Student: The target is large ribosomal subunit protein uL23: MENKEIMLKPVISEKSYTLANASNKYVFSVDTGVNKIEIKKAVESKYKVKVLDVNTVVRPGKRTRDWKTNKSSRKSDTRKAIVTLKKGDKIDEFLNI

The starting antibody Fv, numbered sequentially along each chain, is: VH: EVQLVQSGAEVKKPGASVKVSCKASGYTFIRYSIHWVRQAPGQGLEWIGGIASGAGIPIYRRKFQGRVTMTADTSTSTVYMELSSLRSEDTAVYYCARGSRRALDYWGQGTLVTVSS VL: DVQVTQSPSSLSASVGDRVTITCRSSQSLLSKYGKNLISWYLHKPGKAPQLLIYEASNRASGVPDRFSGSGSGTDFTLTISSLQPEDFATYYCMQLLFKSGTFGQGTKVEIK

The predicted pose of the binder on its target:
Amino acid sequence: MENKEIMLKPVISEKSYTLANASNKYVFSVDTGVNKIEIKKAVESKYKVKVLDVNTVVRPGKRTRDWKTNKSSRKSDTRKAIVTLKKGDKIDEFLNI
Amino acid sequence: EVQLVQSGAEVKKPGASVKVSCKASGYTFIRYSIHWVRQAPGQGLEWIGGIASGAGIPIYRRKFQGRVTMTADTSTSTVYMELSSLRSEDTAVYYCARGSRRALDYWGQGTLVTVSS
Amino acid sequence: DVQVTQSPSSLSASVGDRVTITCRSSQSLLSKYGKNLISWYLHKPGKAPQLLIYEASNRASGVPDRFSGSGSGTDFTLTISSLQPEDFATYYCMQLLFKSGTFGQGTKVEIK
């Protein structure tokens, strides 16, 4: 049975682009319920690369307050994964857009 | 061996749309971008835009924004470029090319698109 | 848009000549990570373009040593040290910055 498909959405910005080119570190947006081992396997399987390290950062959902009602609400949390590849392995789709 | 094979020549009337395909083989398709470049008769090369093949995220040159759509089908390793509202000045050879190291390292054979009344 | 201007538009040369082609960009092509984001291409009628040089100075695989690239920032040069019969073609430089791509207008190298 193949692993369940994990949502790996590349984060494409000038900052993440520079990080990939300078440090061979690639930023993905992933679901909050996904652990580092699952992220490593998914990236290796999808891109045919060797992952040396995975760091994750949870970005808490922003609170918003309705001015008229003074009610507060909270957007869903997001998670970023910073994936370090073996020297020589690259995900060039990040690098050329 | 990296190959990019494009669909055949097309003849279109002004105002129509054209969709050109680019099938990739010999490499991991989703690792690279695909770019589209055209050459009108007697003119130089002109970059149209590119697409991140795995993510399906396109970037279009401003001149073509609103008339061009690029898509990728990872199951067939194929990129498509659709250009709408065709004009006679859109007559050109259209190339797909693989993006690597901020350059276009492998190119398709080209597709002639002729727009004539 | 980033403008890229090539010079000359055409030139005539003999086999064995040293040929230089220049490319000037309206803004710096030096990335924040120290690479100049310009490439050079050879194009013959009826054939697809061929990559010669990437990142200003690196030869692409299979490209002969007679081709070299140099420059930084806004001014770049392609040099052919000893022109060969197969080198008569049109040459293009291209910038490919983040979300931006522009070819020079081309330089036609013709046999004298």

Tutor: All structures and outcomes here are computed predictions, not measurements.

Student: What happens with heavy-chain Ser33 to Ala plus light-chain Leu96 to Lys?

Tutor: The design ranks higher and becomes the parent sequence. In CDR-H1, Ala33 gives up serine's packing against target Ile97. In CDR-L3, Lys96 hydrogen-bonds to that residue's backbone, where leucine has no stable contact. Lysine may suit the target's C-terminal end, but this pair cannot separate the two contributions.

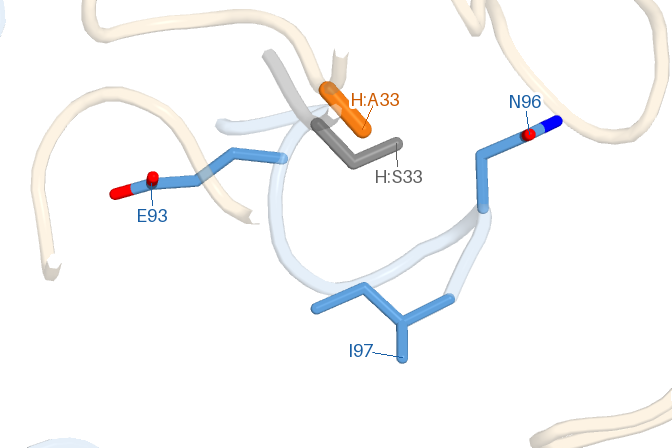
Heavy-chain Ser33 to Ala, with the old side chain gray, the new one orange, and target Glu93, Asn96 and Ile97 blue. In every panel, a dashed line is a polar contact in that particular model; the discussion ignores those that don't recur across predictions.

Student: And heavy-chain Arg31 to Trp, in CDR-H1?

Tutor: Predicted affinity decreases, so arginine stays. Arg31 lies against target Tyr47 and hydrogen-bonds to the backbones of Lys90, Asp92 and Glu93. With tryptophan the antibody docks differently, bringing this position to target Thr18 and Asn21.

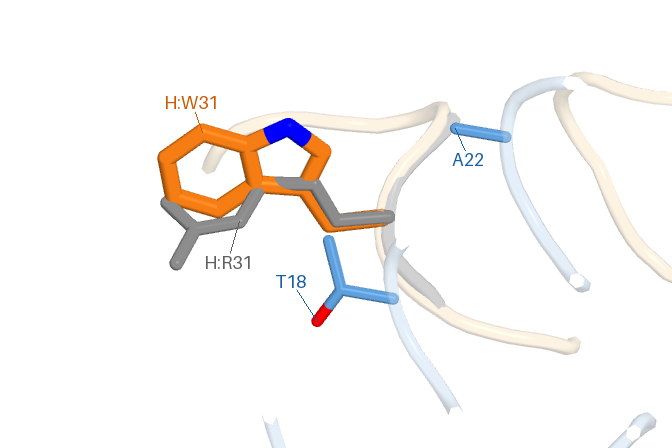
Heavy-chain Arg31 to Trp near target Thr18 and Ala22, with the old binder overlaid on the new pose.

Student: What about heavy-chain Arg31 to Ile?

Tutor: It ranks far lower. The docking changes again, with isoleucine against target Thr18 and its backbone bonded to Asn96. A short hydrocarbon probably cannot replace arginine's reach and hydrogen-bond donors.

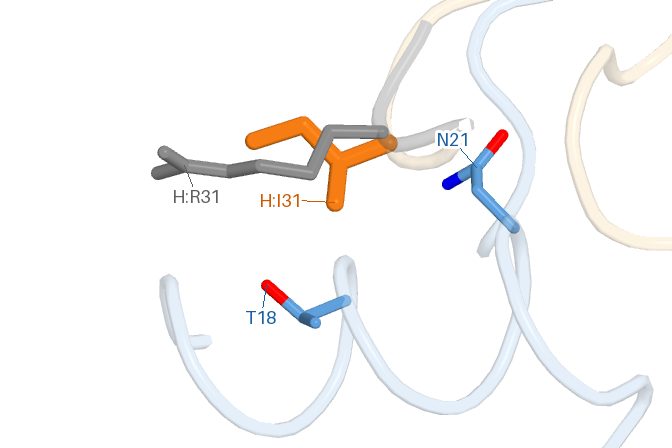
Heavy-chain Arg31 to Ile near target Thr18 and Asn21, with the old binder overlaid on the new pose.

Student: How does heavy-chain Ala52 to Gly fare, in CDR-H2?

Tutor: It comes out ahead in the prediction and is kept. Alanine rests against target Glu93, while glycine only grazes it. Heavy-chain Gly54 gains a backbone hydrogen bond to target Lys46, though heavy-chain Ser100 loses one to target Asn96. Removing the methyl may let the loop settle more comfortably.

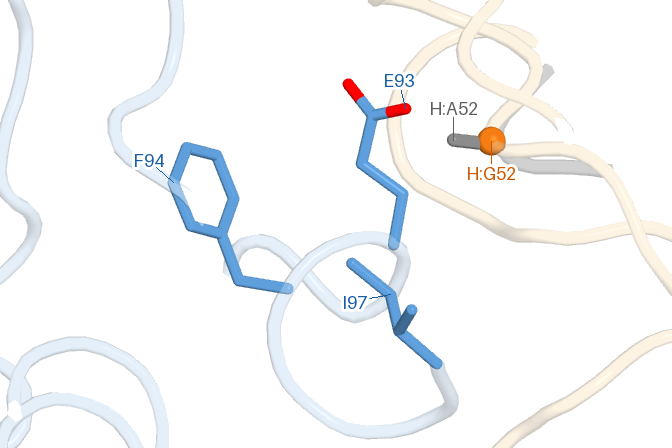
Heavy-chain Ala52 to Gly, with target Glu93, Phe94 and Ile97.

Student: And its neighbour, heavy-chain Ser53 to Thr?

Tutor: That ranks lower than the parent sequence. Both residues bond to target Glu93 through their backbone, but the new link from heavy-chain Gly54 to target Lys46 disappears. Threonine's branch may disturb the loop.

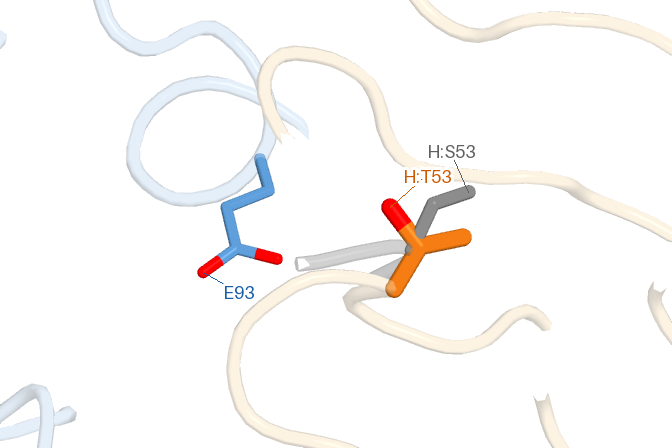
Heavy-chain Ser53 to Thr, with target Glu93.

Student: What about heavy-chain Tyr32 to Arg together with heavy-chain Gly99 to Asp?

Tutor: Predicted affinity decreases sharply. Arg32 replaces tyrosine's packing against target Asp92 with a salt bridge. In CDR-H3, Asp99 packs and makes a backbone hydrogen bond with target Asn96, which glycine hardly reaches. However, heavy-chain Arg31 loses its bonds to the backbones of target Tyr47 and Lys48. That may outweigh the gains, though neither mutation can be blamed alone.

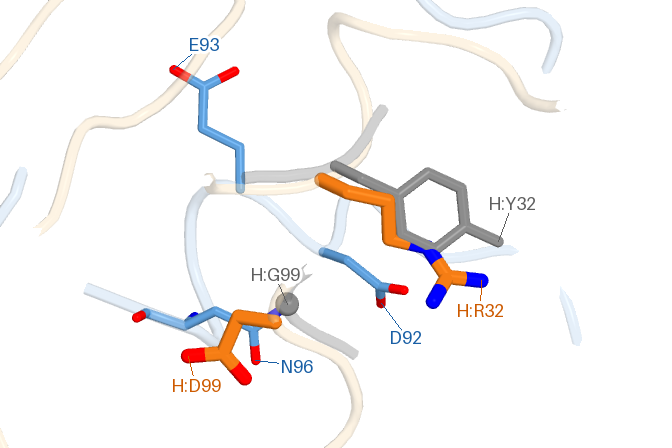
Heavy-chain Tyr32 to Arg and Gly99 to Asp, with target Asp92, Glu93 and Asn96.

Student: What does heavy-chain Ile30 to Thr do?

Tutor: Predicted affinity increases, and the mutation joins the parent sequence. In CDR-H1, isoleucine leans on the target's helical Lys46 and Tyr47, whereas threonine hydrogen-bonds to the Lys46 backbone. A small polar group seems to suit that spot. Heavy-chain Arg101 also gains contacts with target Asn21.

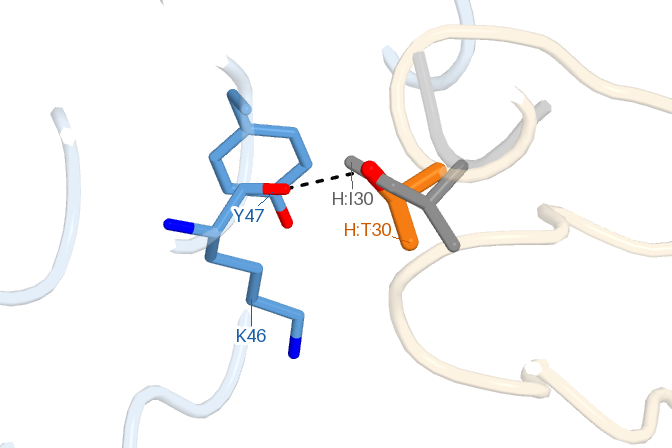
Heavy-chain Ile30 to Thr, with target Lys46 and Tyr47.

Student: And heavy-chain Ala55 to Ser, in CDR-H2?

Tutor: The design ranks about level, so alanine stays. Serine preserves the packing against target Pro10 and the backbone bond to Glu93, and adds a side-chain bond to Glu93. That bond may only repay the cost of taking the hydroxyl out of water.

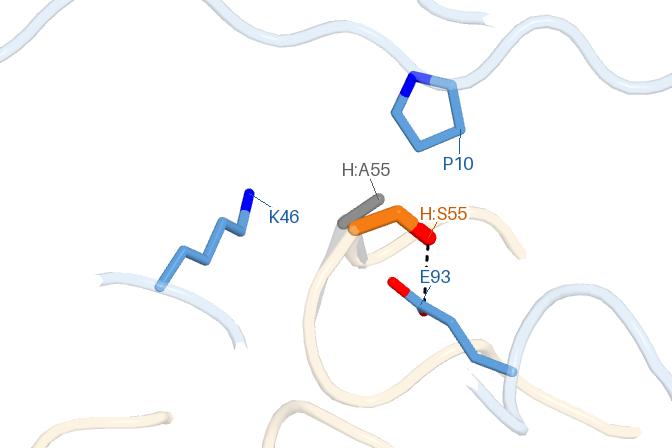
Heavy-chain Ala55 to Ser, with target Pro10, Lys46 and Glu93.

Student: How about heavy-chain Ser53 to Ala?

Tutor: Predicted affinity is essentially unchanged, and serine is retained. The backbone bond to target Glu93 survives, suggesting that the hydroxyl contributes little.

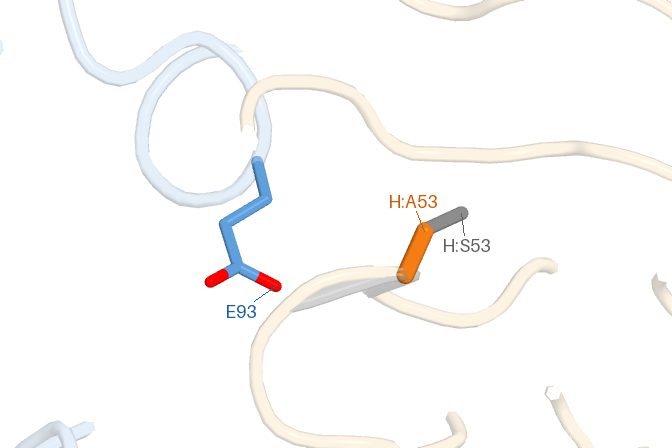
Heavy-chain Ser53 to Ala, with target Glu93.

Student: What does heavy-chain Ser53 to Thr do on the current parent sequence?

Tutor: It again comes out behind in the prediction. The bond to target Glu93 holds, but heavy-chain Ser100 and Arg101 lose contacts with target Asn96 and Asn21, respectively. Since alanine is tolerated, branching is the likelier problem, though the local contacts don't show why.

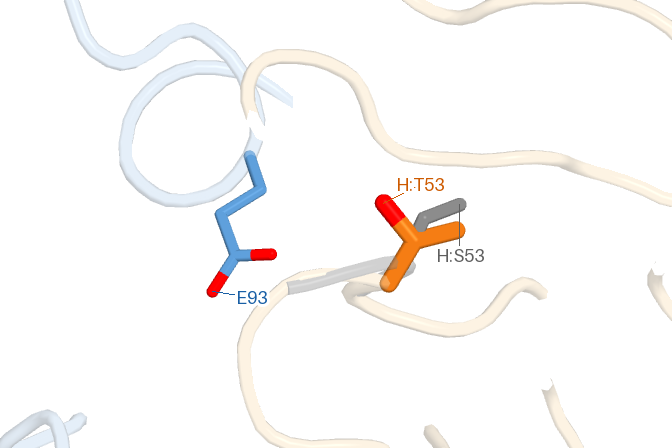
Heavy-chain Ser53 to Thr beside target Glu93.

Student: And light-chain Lys96 to Ile?

Tutor: This design ranks far lower. The hydrogen bond to the target's Ile97 backbone vanishes, and isoleucine, like the original leucine, finds no lasting contact. That supports a role for lysine's long, positively charged side chain.

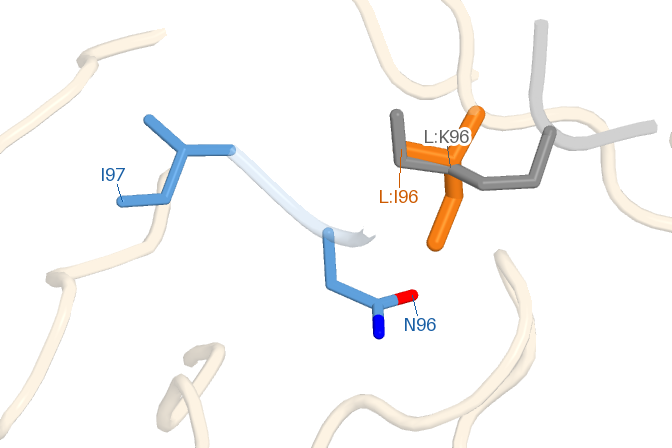
Light-chain Lys96 to Ile, with target Asn96 and Ile97.

Student: What happens with heavy-chain Gly52 to Asn?

Tutor: It falls far behind in the prediction. Asparagine bonds to the backbone of target Glu93, a residue glycine only brushes, but the antibody shifts. Heavy-chain Thr30 loses its bond to target Lys46, and heavy-chain Arg31 its packing against target Tyr47. With glycine also ahead of alanine, space here appears limited.

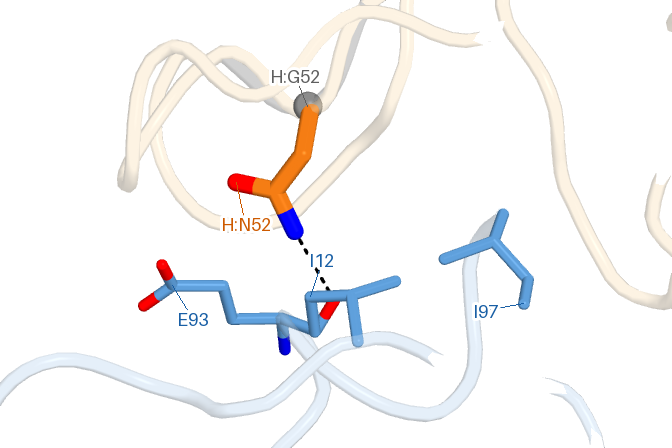
Heavy-chain Gly52 to Asn near target Ile12, Glu93 and Ile97, with the old binder overlaid on the new pose.

Student: What about heavy-chain Tyr32 to Asn with light-chain Phe98 to Ser?

Tutor: Predicted affinity decreases greatly. Asn32 trades packing for a hydrogen bond with target Asp92. In CDR-L3, Phe98 covers target Ile12, Ser13, Glu14 and Tyr17, while serine merely skims target Ile97. Losing that broad aromatic contact is a plausible cause, but either mutation could contribute.

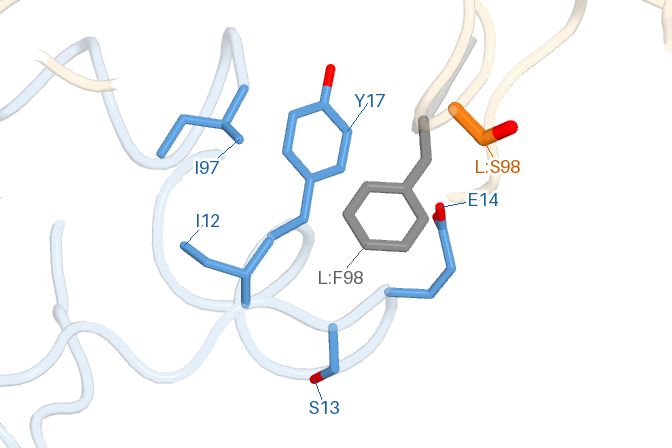
Light-chain Phe98 to Ser, with target Ile12, Ser13, Glu14, Tyr17 and Ile97.

Student: And heavy-chain Gly54 to His?

Tutor: It ranks much lower. Glycine's backbone bonds to target Lys46 and Glu93. Histidine keeps only the latter of those bonds, while packing against target Pro10, Lys46 and Tyr47 and hydrogen-bonding to Tyr47. The contacts don't readily explain so large a drop; perhaps the loop needs a backbone shape that glycine adopts easily.

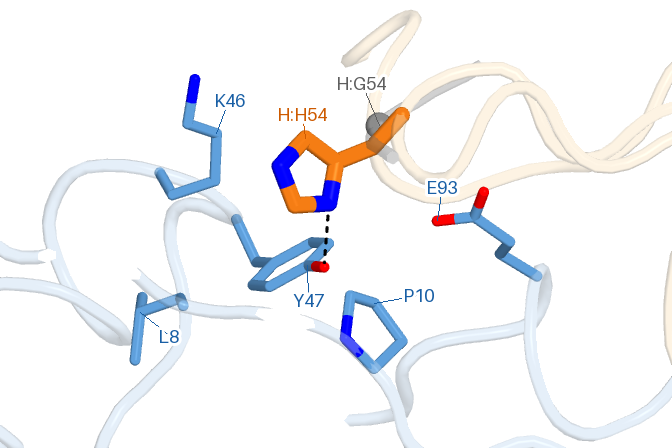
Heavy-chain Gly54 to His, with target Leu8, Pro10, Lys46, Tyr47 and Glu93.

Student: How does heavy-chain Arg31 to Leu fare?

Tutor: It comes out far behind in the prediction. In the parent sequence, arginine lies along target Tyr47 and bonds to the backbones of Tyr47, Lys48, Asp92 and Glu93. With leucine, no reliable docking emerges, so its contacts cannot be described.

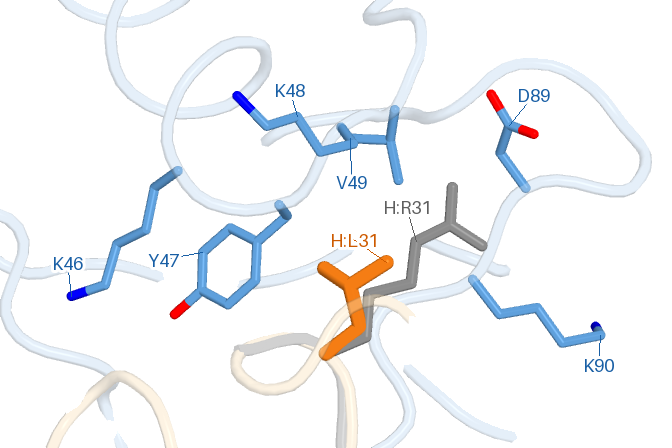
Heavy-chain Arg31 to Leu, overlaid on the earlier design's pose, with target Lys46, Tyr47, Lys48, Val49, Asp89 and Lys90.

Student: And heavy-chain Ala103 to Gly, in CDR-H3?

Tutor: The ranking hardly moves, so alanine remains. Its faint contact with target Asn96 disappears, and heavy-chain Arg101 swaps target Asn21 for contacts with Tyr26 and Lys90. The methyl seems to matter little.

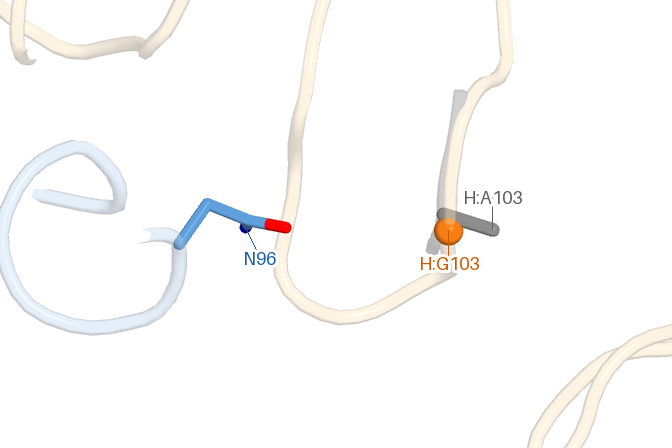
Heavy-chain Ala103 to Gly, with target Asn96.

Student: What about heavy-chain Arg31 to Val?

Tutor: Predicted affinity decreases steeply. Arginine's network around target Tyr47 gives way to a complex that cannot be placed with confidence. Tryptophan, isoleucine, leucine and valine all trail arginine, suggesting that hydrophobic packing alone is insufficient here.

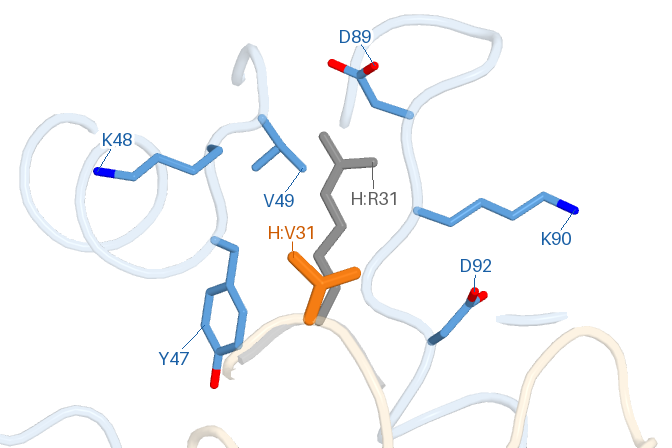
Heavy-chain Arg31 to Val, with target Tyr47, Lys48, Val49, Asp89, Lys90 and Asp92.

Student: Which design ranks highest overall?

Tutor: The one carrying heavy-chain Ile30 to Thr, Ser33 to Ala and Ala52 to Gly, plus light-chain Leu96 to Lys. It ranks far above the start, with a confidently predicted interface. Its sequence is: VH: EVQLVQSGAEVKKPGASVKVSCKASGYTFTRYAIHWVRQAPGQGLEWIGGIGSGAGIPIYRRKFQGRVTMTADTSTSTVYMELSSLRSEDTAVYYCARGSRRALDYWGQGTLVTVSS VL: DVQVTQSPSSLSASVGDRVTITCRSSQSLLSKYGKNLISWYLHKPGKAPQLLIYEASNRASGVPDRFSGSGSGTDFTLTISSLQPEDFATYYCMQKLFKSGTFGQGTKVEIK

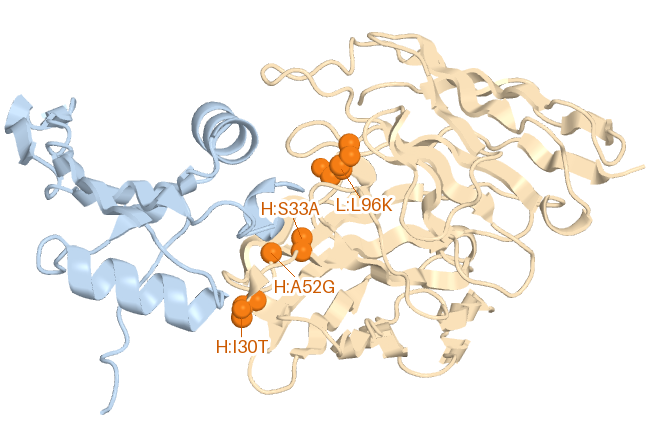
The final complex, with the target pale blue, the binder pale orange and the side chains that differ from the start as orange spheres.

Student: So what does this target want from a binder?

Tutor: The predictions favor side chains that hydrogen-bond to its exposed backbone: heavy-chain Thr30 to target Lys46, heavy-chain Arg31 to target Tyr47 and Lys48, and light-chain Lys96 to target Ile97. They also favor a compact CDR-H2 that offers its own backbone to target Glu93, with glycine at heavy-chain 52 and 54 and serine or alanine at 53 and 55. The aromatic rings of heavy-chain Tyr32, against target Asp92, and light-chain Phe98, around target Ile12 and Tyr17, look worth keeping, though that evidence comes from paired mutations.

The predictions disfavor hydrophobic replacements at heavy-chain 31 or light-chain 96, and added bulk at heavy-chain 52 to 54. An extra hydrogen bond or salt bridge is not expected to help when it displaces the contacts around target Lys46 and Tyr47.